Biochemist: The target is a putative ethyl tert-butyl ether degradation protein from Xylariales, or possibly one domain of it: MSATPRTTISISYPQGTKFDMDYYLTKHMPLARAKWAQYGLKGCKVVQYGGADGAPYSVQSLLDFDSAEGWTRAVASPEAQDVMADVANFADKRPSMWVGGTVKEESC

The starting design is an 83-residue minibinder: MITVDLSRDDDGNWVVLVTLPEERIPALGLDEDDVDELDEPPREVERAARSSAEALSPDVEEVPWFPFRDGGRVVFLLFLRPR

Folding the sequences together gives this model.
């Protein structure tokens, strides 16, 4: 097992955010992927929750990084300014961002 | 403890990570839940970041900043551009 754990970044937009999903999927996520693959971003999953039952987030993205160091390099890079500045083009609220160690990933 | 990690990106901006344990956030005058809603970085965080960068590059302009949470800590990432 690696001493540096595989890392999942959760990026969660609160319920009520004005959110342009088409821009997010066709412009923002390809931008983030293009800029951050060099730092170990291997994939992402984008989830949209219904608003009716009290889910605290309407949209959540889970970014799969090879390591926590990769995430740190990605956000400290000049490319991060482009990725972060693009948020205003699709969302009117800032997301909550959390770094987690990935303890298991399985395909069934 | 509060830590400050300073580096420089390829465009010449200072990249500053100011890290605090979550339990230290109330000492900044904030509720922990309010961190994501701030318009500006907390004053103490901005001062720490500027103090570190301006020791090496006076007269910096703040550009985007972002909080994120990692293992019971809040990390404030700030980009500071020399003028």
């Amino acid at each position: 097992m690696s001493a540096t754990p595989r890392t999942t970044i959760s990026i969660s937009y609160p319920q009520g955010t004005k959110f342009d999903m088409d821009y997010y999927l066709t412009k923002h996520m390809p931008l983030a992927r293009a800029k951050w693959a060099q730092y170990g971003l291997k994939g992402c999953k984008v989830v949209q929750y219904g608003g009716a039952d009290g889910a605290p987030y309407s949209v959540q993205s889970l970014l799969d990084f090879d390591s926590a160091e990769g995430w740190t390099r990605a956000v400290a890079s000049p490319e991060a300014q482009d990725v972060m500045a693009d948020v205003a083009n699709f969302a009117d609220k800032r997301p909550s961002m959390w770094v987690g160690g990935t303890v298991k990933e399985e395909s069934c | 403890m509060i830590t400050v990690d300073l580096s420089r990106d390829d465009d010449g901006n200072w990249v500053v990570l100011v890290t605090l344990p979550e339990e230290r956030i109330p000492a900044l005058g904030l509720d922990e839940d309010d961190v994501d809603e701030l318009d500006e970085p907390p004053r103490e965080v901005e001062r720490a970041a500027r103090s570190s960068a301006e020791a090496l590059s006076p007269d910096v302009e703040e550009v985007p900043w972002f909080p994120f949470r990692d293992g019971g800590r809040v990390v404030f990432l700030l980009f500071l551009r020399p003028r």

How does it sit?

Structural biologist: Its third strand pairs with a target strand, with binder R69 making backbone hydrogen bonds to target M97 and V99. Binder F68 nestles among target W71, V75, M97 and V99, and F66 meets target M84. The binder's other strands lean against the target's helical surface. Every structure and binding outcome here is computed, not measured.

Biochemist: Does D9G/D70L/F79L leave the binder better or worse off?

Structural biologist: Far worse, by prediction. In the parent, these residues touch target P78, V99 and Q81, respectively. The variant cannot be placed reliably. Shrinking two contact residues may cost packing, but no single replacement can be blamed.

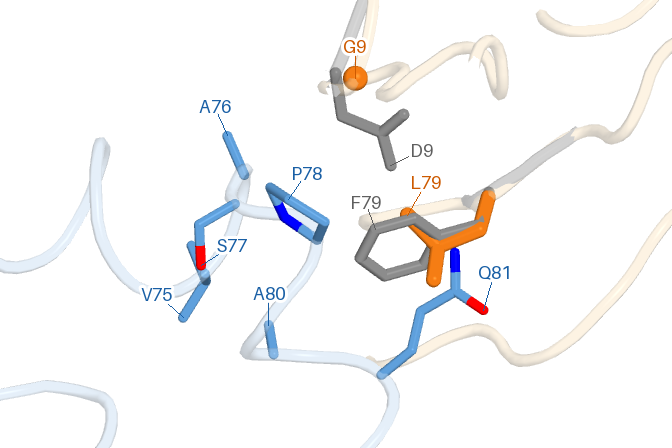
F79L and D9G laid onto the parent's pose near target P78 and Q81, with old side chains gray, new ones orange and target residues blue. Here and below, any dashes link polar atoms that lie close in one sampled model; the description keeps to bonds found in a majority of the models.

Biochemist: Is N13Q/F66R/F79L worth making?

Structural biologist: Probably not; predicted binding falls sharply. Binder N13 only grazes target Q81, while F66 and F79 cover target M84 and Q81. No dependable pose emerges, perhaps because two aromatic rings go and a charge arrives beside methionine.

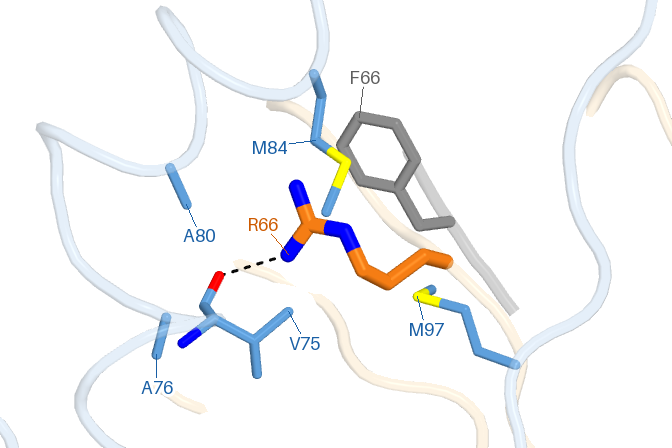
F66R with target V75, M84 and M97.

Biochemist: Is D36P/F66E likely to harm binding?

Structural biologist: Yes, likely very harmful, and the binder's position becomes uncertain. Proline cannot reproduce the side-chain chemistry of binder D36, which hydrogen-bonds to target S96, and it may distort the second helix. Glutamate also seems a poor partner for target M84.

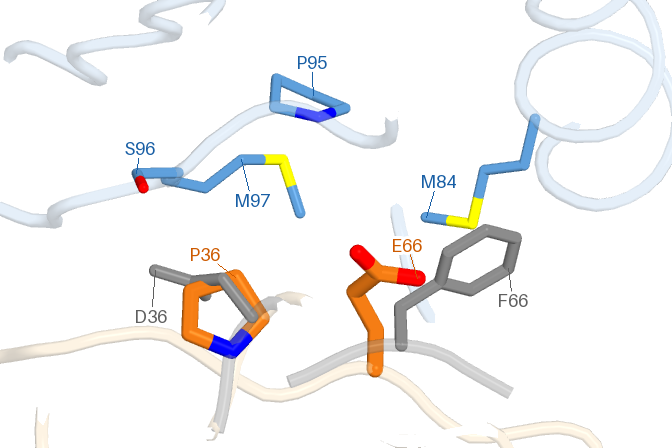
F66E and D36P with target M84, S96 and M97.

Biochemist: True or false: D31R/P64D strengthens binding.

Structural biologist: True, in the prediction, so this becomes the parent. Binder loop position 31 makes no lasting contact either way, and position 64 loses a faint touch with target Q81. However, binder F66 now also reaches target V75 and M97. Removing a nearby proline might let the strand settle, though neither replacement is tested alone.

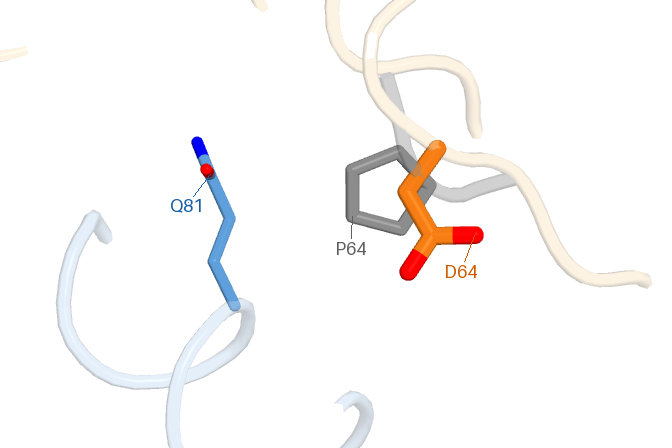
P64D with target Q81.

Biochemist: Better or worse with V63I/R69I?

Structural biologist: Much worse, as modelled, with no trustworthy pose. Binder V63 merely brushes target Q81, but R69 pairs with the target strand, lies against W98 and, in this parent, hydrogen-bonds to S96. Isoleucine has no polar side chain for that bond, which may contribute.

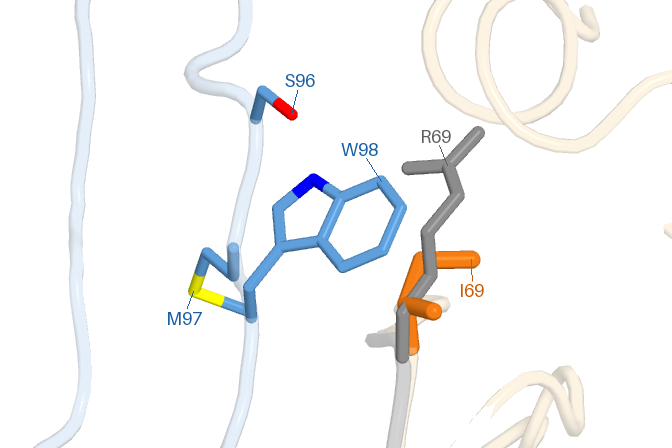
R69I with target S96, M97 and W98.

Biochemist: Would D36N/P67A/F68D be worthwhile?

Structural biologist: Probably not; a large loss is expected. The parent's D36 bonds to target S96, P67 rests against target R94, and F68 fills the hydrophobic patch around target W71. The variant finds no convincing placement. Burying aspartate in that patch is my main suspect, though it isn't isolated.

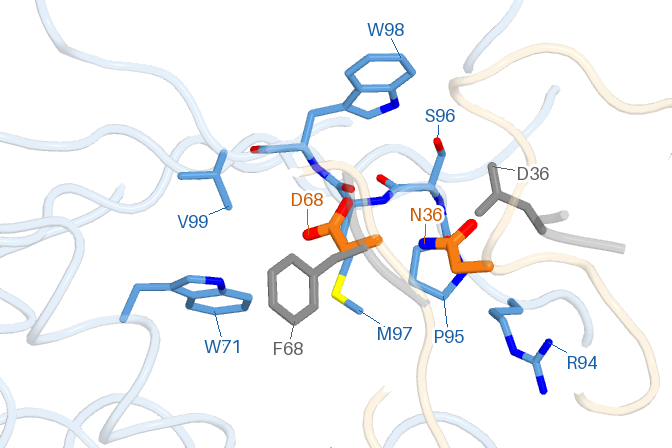
F68D and D36N laid onto the parent's pose near target W71, S96, M97 and V99.

Biochemist: Could D70Y/L77F/F79L hurt?

Structural biologist: Yes, badly, according to the prediction. These binder positions meet target V99, V75 and Q81, and the variant's pose is unresolved. Two added rings may crowd the interface. F79L has appeared in three steep losses, but always with other replacements.

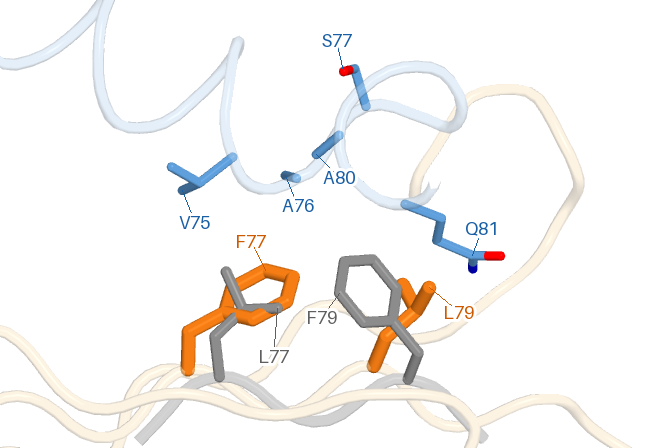
F79L and L77F with target V75, A80 and Q81.

Biochemist: True or false: F66Y/P67E tightens binding.

Structural biologist: False; predicted binding weakens. Binder E67 gains a salt bridge with target R94, but Y66 keeps only target M84, losing V75 and M97. Binder R69 also loses its bond to target S96. The salt bridge apparently cannot make up for this, and the hydroxyl may suit that greasy spot poorly.

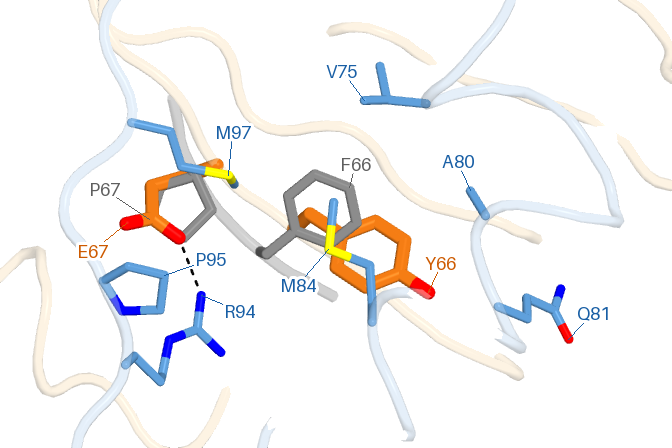
F66Y and P67E with target V75, M84, R94 and M97.

Biochemist: Which way does V15Y/R69L move binding?

Structural biologist: Steeply down, as computed. Binder Y15, on the second strand, extends from target A76 to S77 and P78. Binder L69 keeps the strand pairing and target W98 but drops the S96 bond, and F66 slips off target V75. New contacts appear elsewhere too, so touching more residues seems insufficient.

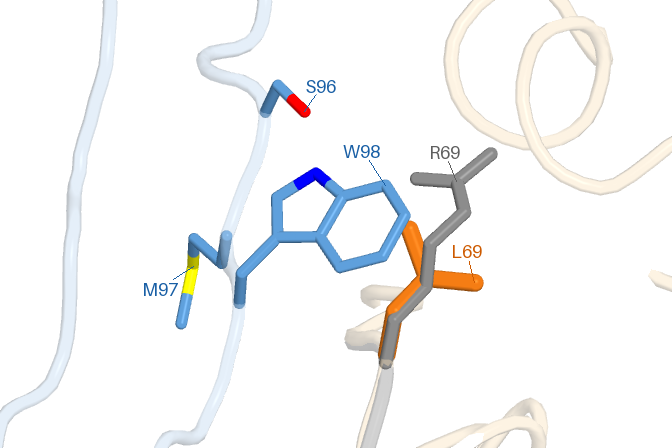
R69L with target S96, M97 and W98.

Biochemist: Is F79W worth having?

Structural biologist: Not for binding; little change is expected, and the parent stays. The larger ring on the binder's fourth strand keeps target Q81 and adds A80. There seems to be room for it, but no reward.

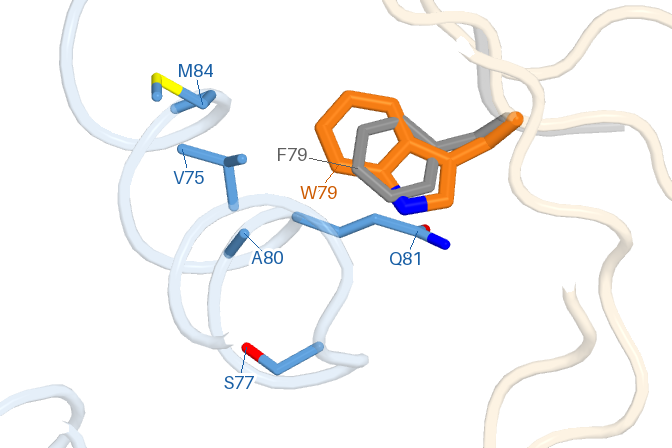
F79W with target A80 and Q81.

Biochemist: Is D9L likely to do damage?

Structural biologist: No, it is likely beneficial, and it is carried forward. Binder position 9, on the first strand, touches target P78 before and after. The gain probably comes from chemistry: leucine suits proline's nonpolar ring better than a carboxylate, which is costly to shield from water.

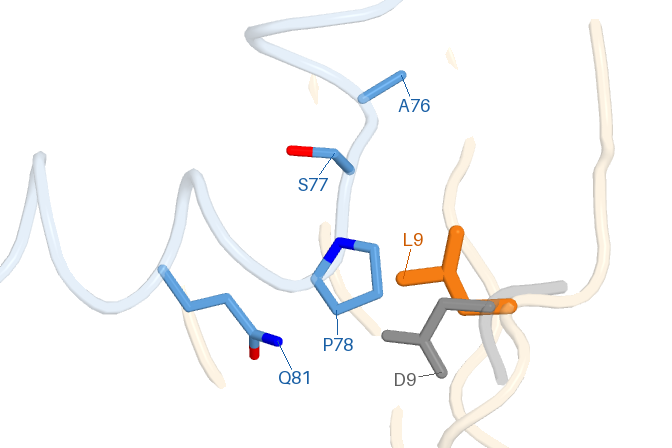
D9L with target S77, P78 and Q81.

Biochemist: True or false: S7T improves binding.

Structural biologist: False; predicted binding is essentially unchanged, so it isn't kept. Neither side chain at this first-strand position holds on to the target. Binder L9 picks up target S77 and P67 touches target R94, without evident benefit.

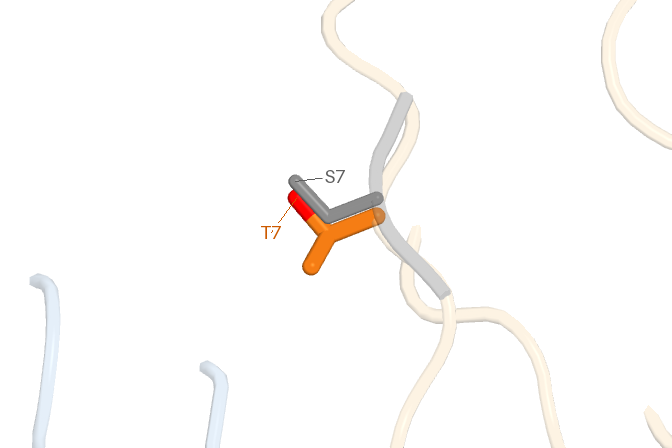
S7T, with no target residue close enough to be drawn.

Biochemist: Does L20I/D33E/F68Y come out better or worse?

Structural biologist: Better, by prediction, making it the new parent. Binder positions 20 and 33 stay clear of the target. Y68 retains the ring's contacts with target W71, V75, M97 and V99, and binder P67 rests on target R94. The patch appears to accept tyrosine, but these contacts don't reveal which replacement helps.

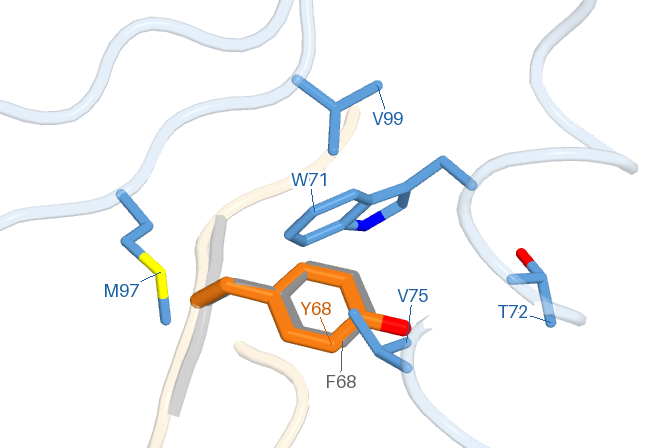
F68Y with target W71, V75, M97 and V99.

Biochemist: Any merit in D70L/L77M?

Structural biologist: Probably not; a major drop is predicted. Binder L70 still touches target V99. M77 keeps target V75 but trades A76 for M84, while binder F79 gains target A80 and F66 loses V75. Methionine may disturb its neighbour's packing, although every variant replacing D70 also fares badly.

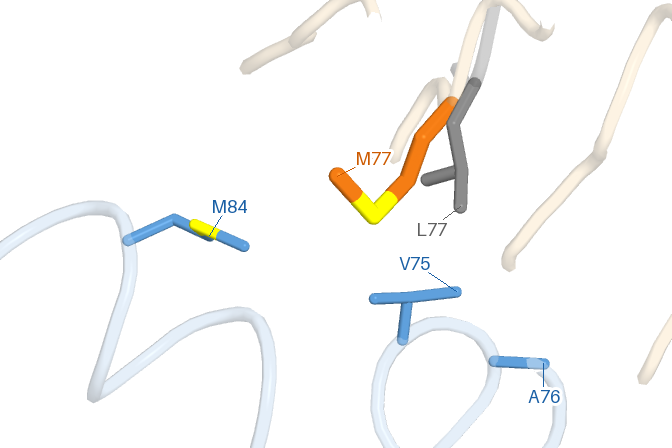
L77M with target V75, A76 and M84.

Biochemist: Would F66H be detrimental?

Structural biologist: Yes, it is likely harmful. Histidine keeps target M84 but loses V75 and M97, just as tyrosine does. This replacement stands alone, so it is the clearest sign that the site prefers a wholly nonpolar ring.

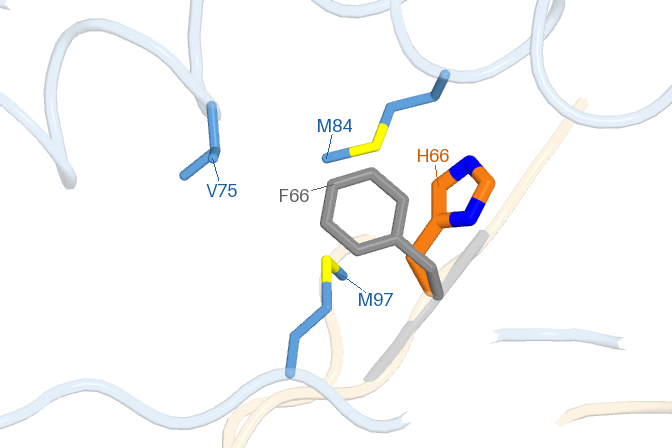
F66H with target V75, M84 and M97.

Biochemist: True or false: E22W/Y68I strengthens binding.

Structural biologist: False; modelled binding gets much weaker. Binder position 22, in the first helix, loses its slight touch with target W98. I68 keeps target W71 and M97 but loses V75 and V99, and binder F66 lets go of target V75 and M97, despite new contacts from binder W65 and F79. Isoleucine probably cannot span the patch as a ring does.

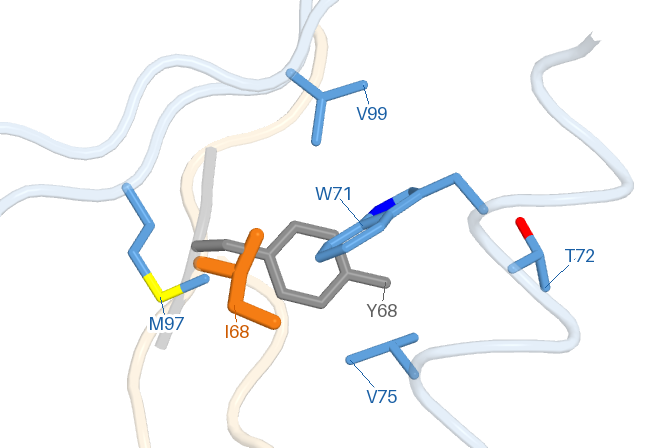
Y68I with target W71, V75, M97 and V99.

Biochemist: Does P67R make things better or worse?

Structural biologist: Worse, the prediction says. Arginine trades proline's contact with target R94 for a hydrogen bond to the backbone of target P95, and binder W65 gains a backbone bond to R94. But binder D36 and R69 lose their bonds to target S96, and L38 loses its bond to R94. The long, charged side chain seems to unsettle that network.

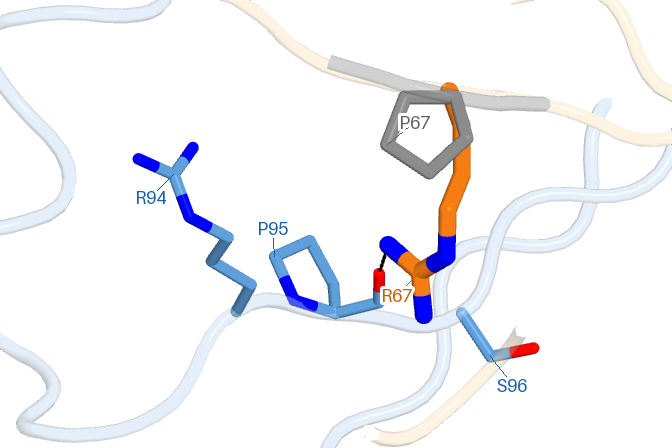
P67R with target R94, P95 and S96.

Biochemist: So which design is best overall?

Structural biologist: The one carrying D9L/L20I/D31R/D33E/P64D/F68Y: MITVDLSRLDDGNWVVLVTIPEERIPALGLREEDVDELDEPPREVERAARSSAEALSPDVEEVDWFPYRDGGRVVFLLFLRPR

It is predicted to bind far better than the start, with a confidently modelled interface that also includes a hydrogen bond from binder D11 to target Q81.

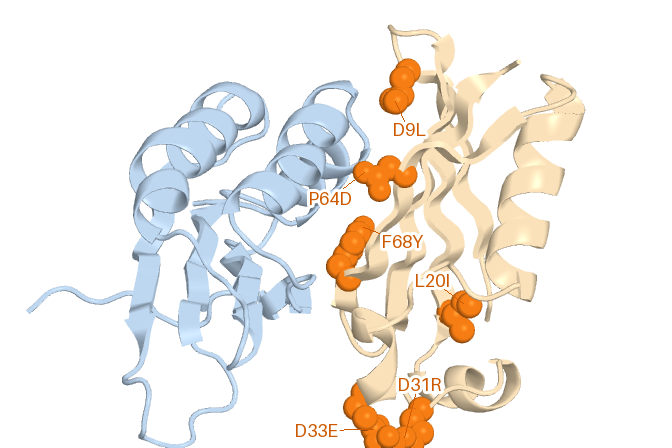
The final complex, with the target pale blue, the binder pale orange and side chains that differ from the start as orange spheres.

Biochemist: What does this target want from a binder?

Structural biologist: The predictions favor a strand paired with target M97 and V99, presenting two aromatic rings. Binder position 66 prefers phenylalanine against target V75, M84 and M97, while 68 takes tyrosine or phenylalanine against target W71, V75, M97 and V99. Leucine at binder position 9 suits target P78, and either phenylalanine or tryptophan serves at 79.

They also favor keeping the polar network, with binder D36 and R69 bonded to target S96, L38 bonded to target R94, and P67 alongside. Binder V15, D70 and L77 are safest retained, though they only change in combinations. Avoid polar or charged side chains at 66, nonaromatic ones at 68, and new peripheral contacts that come at the expense of the central packing or the S96 bonds.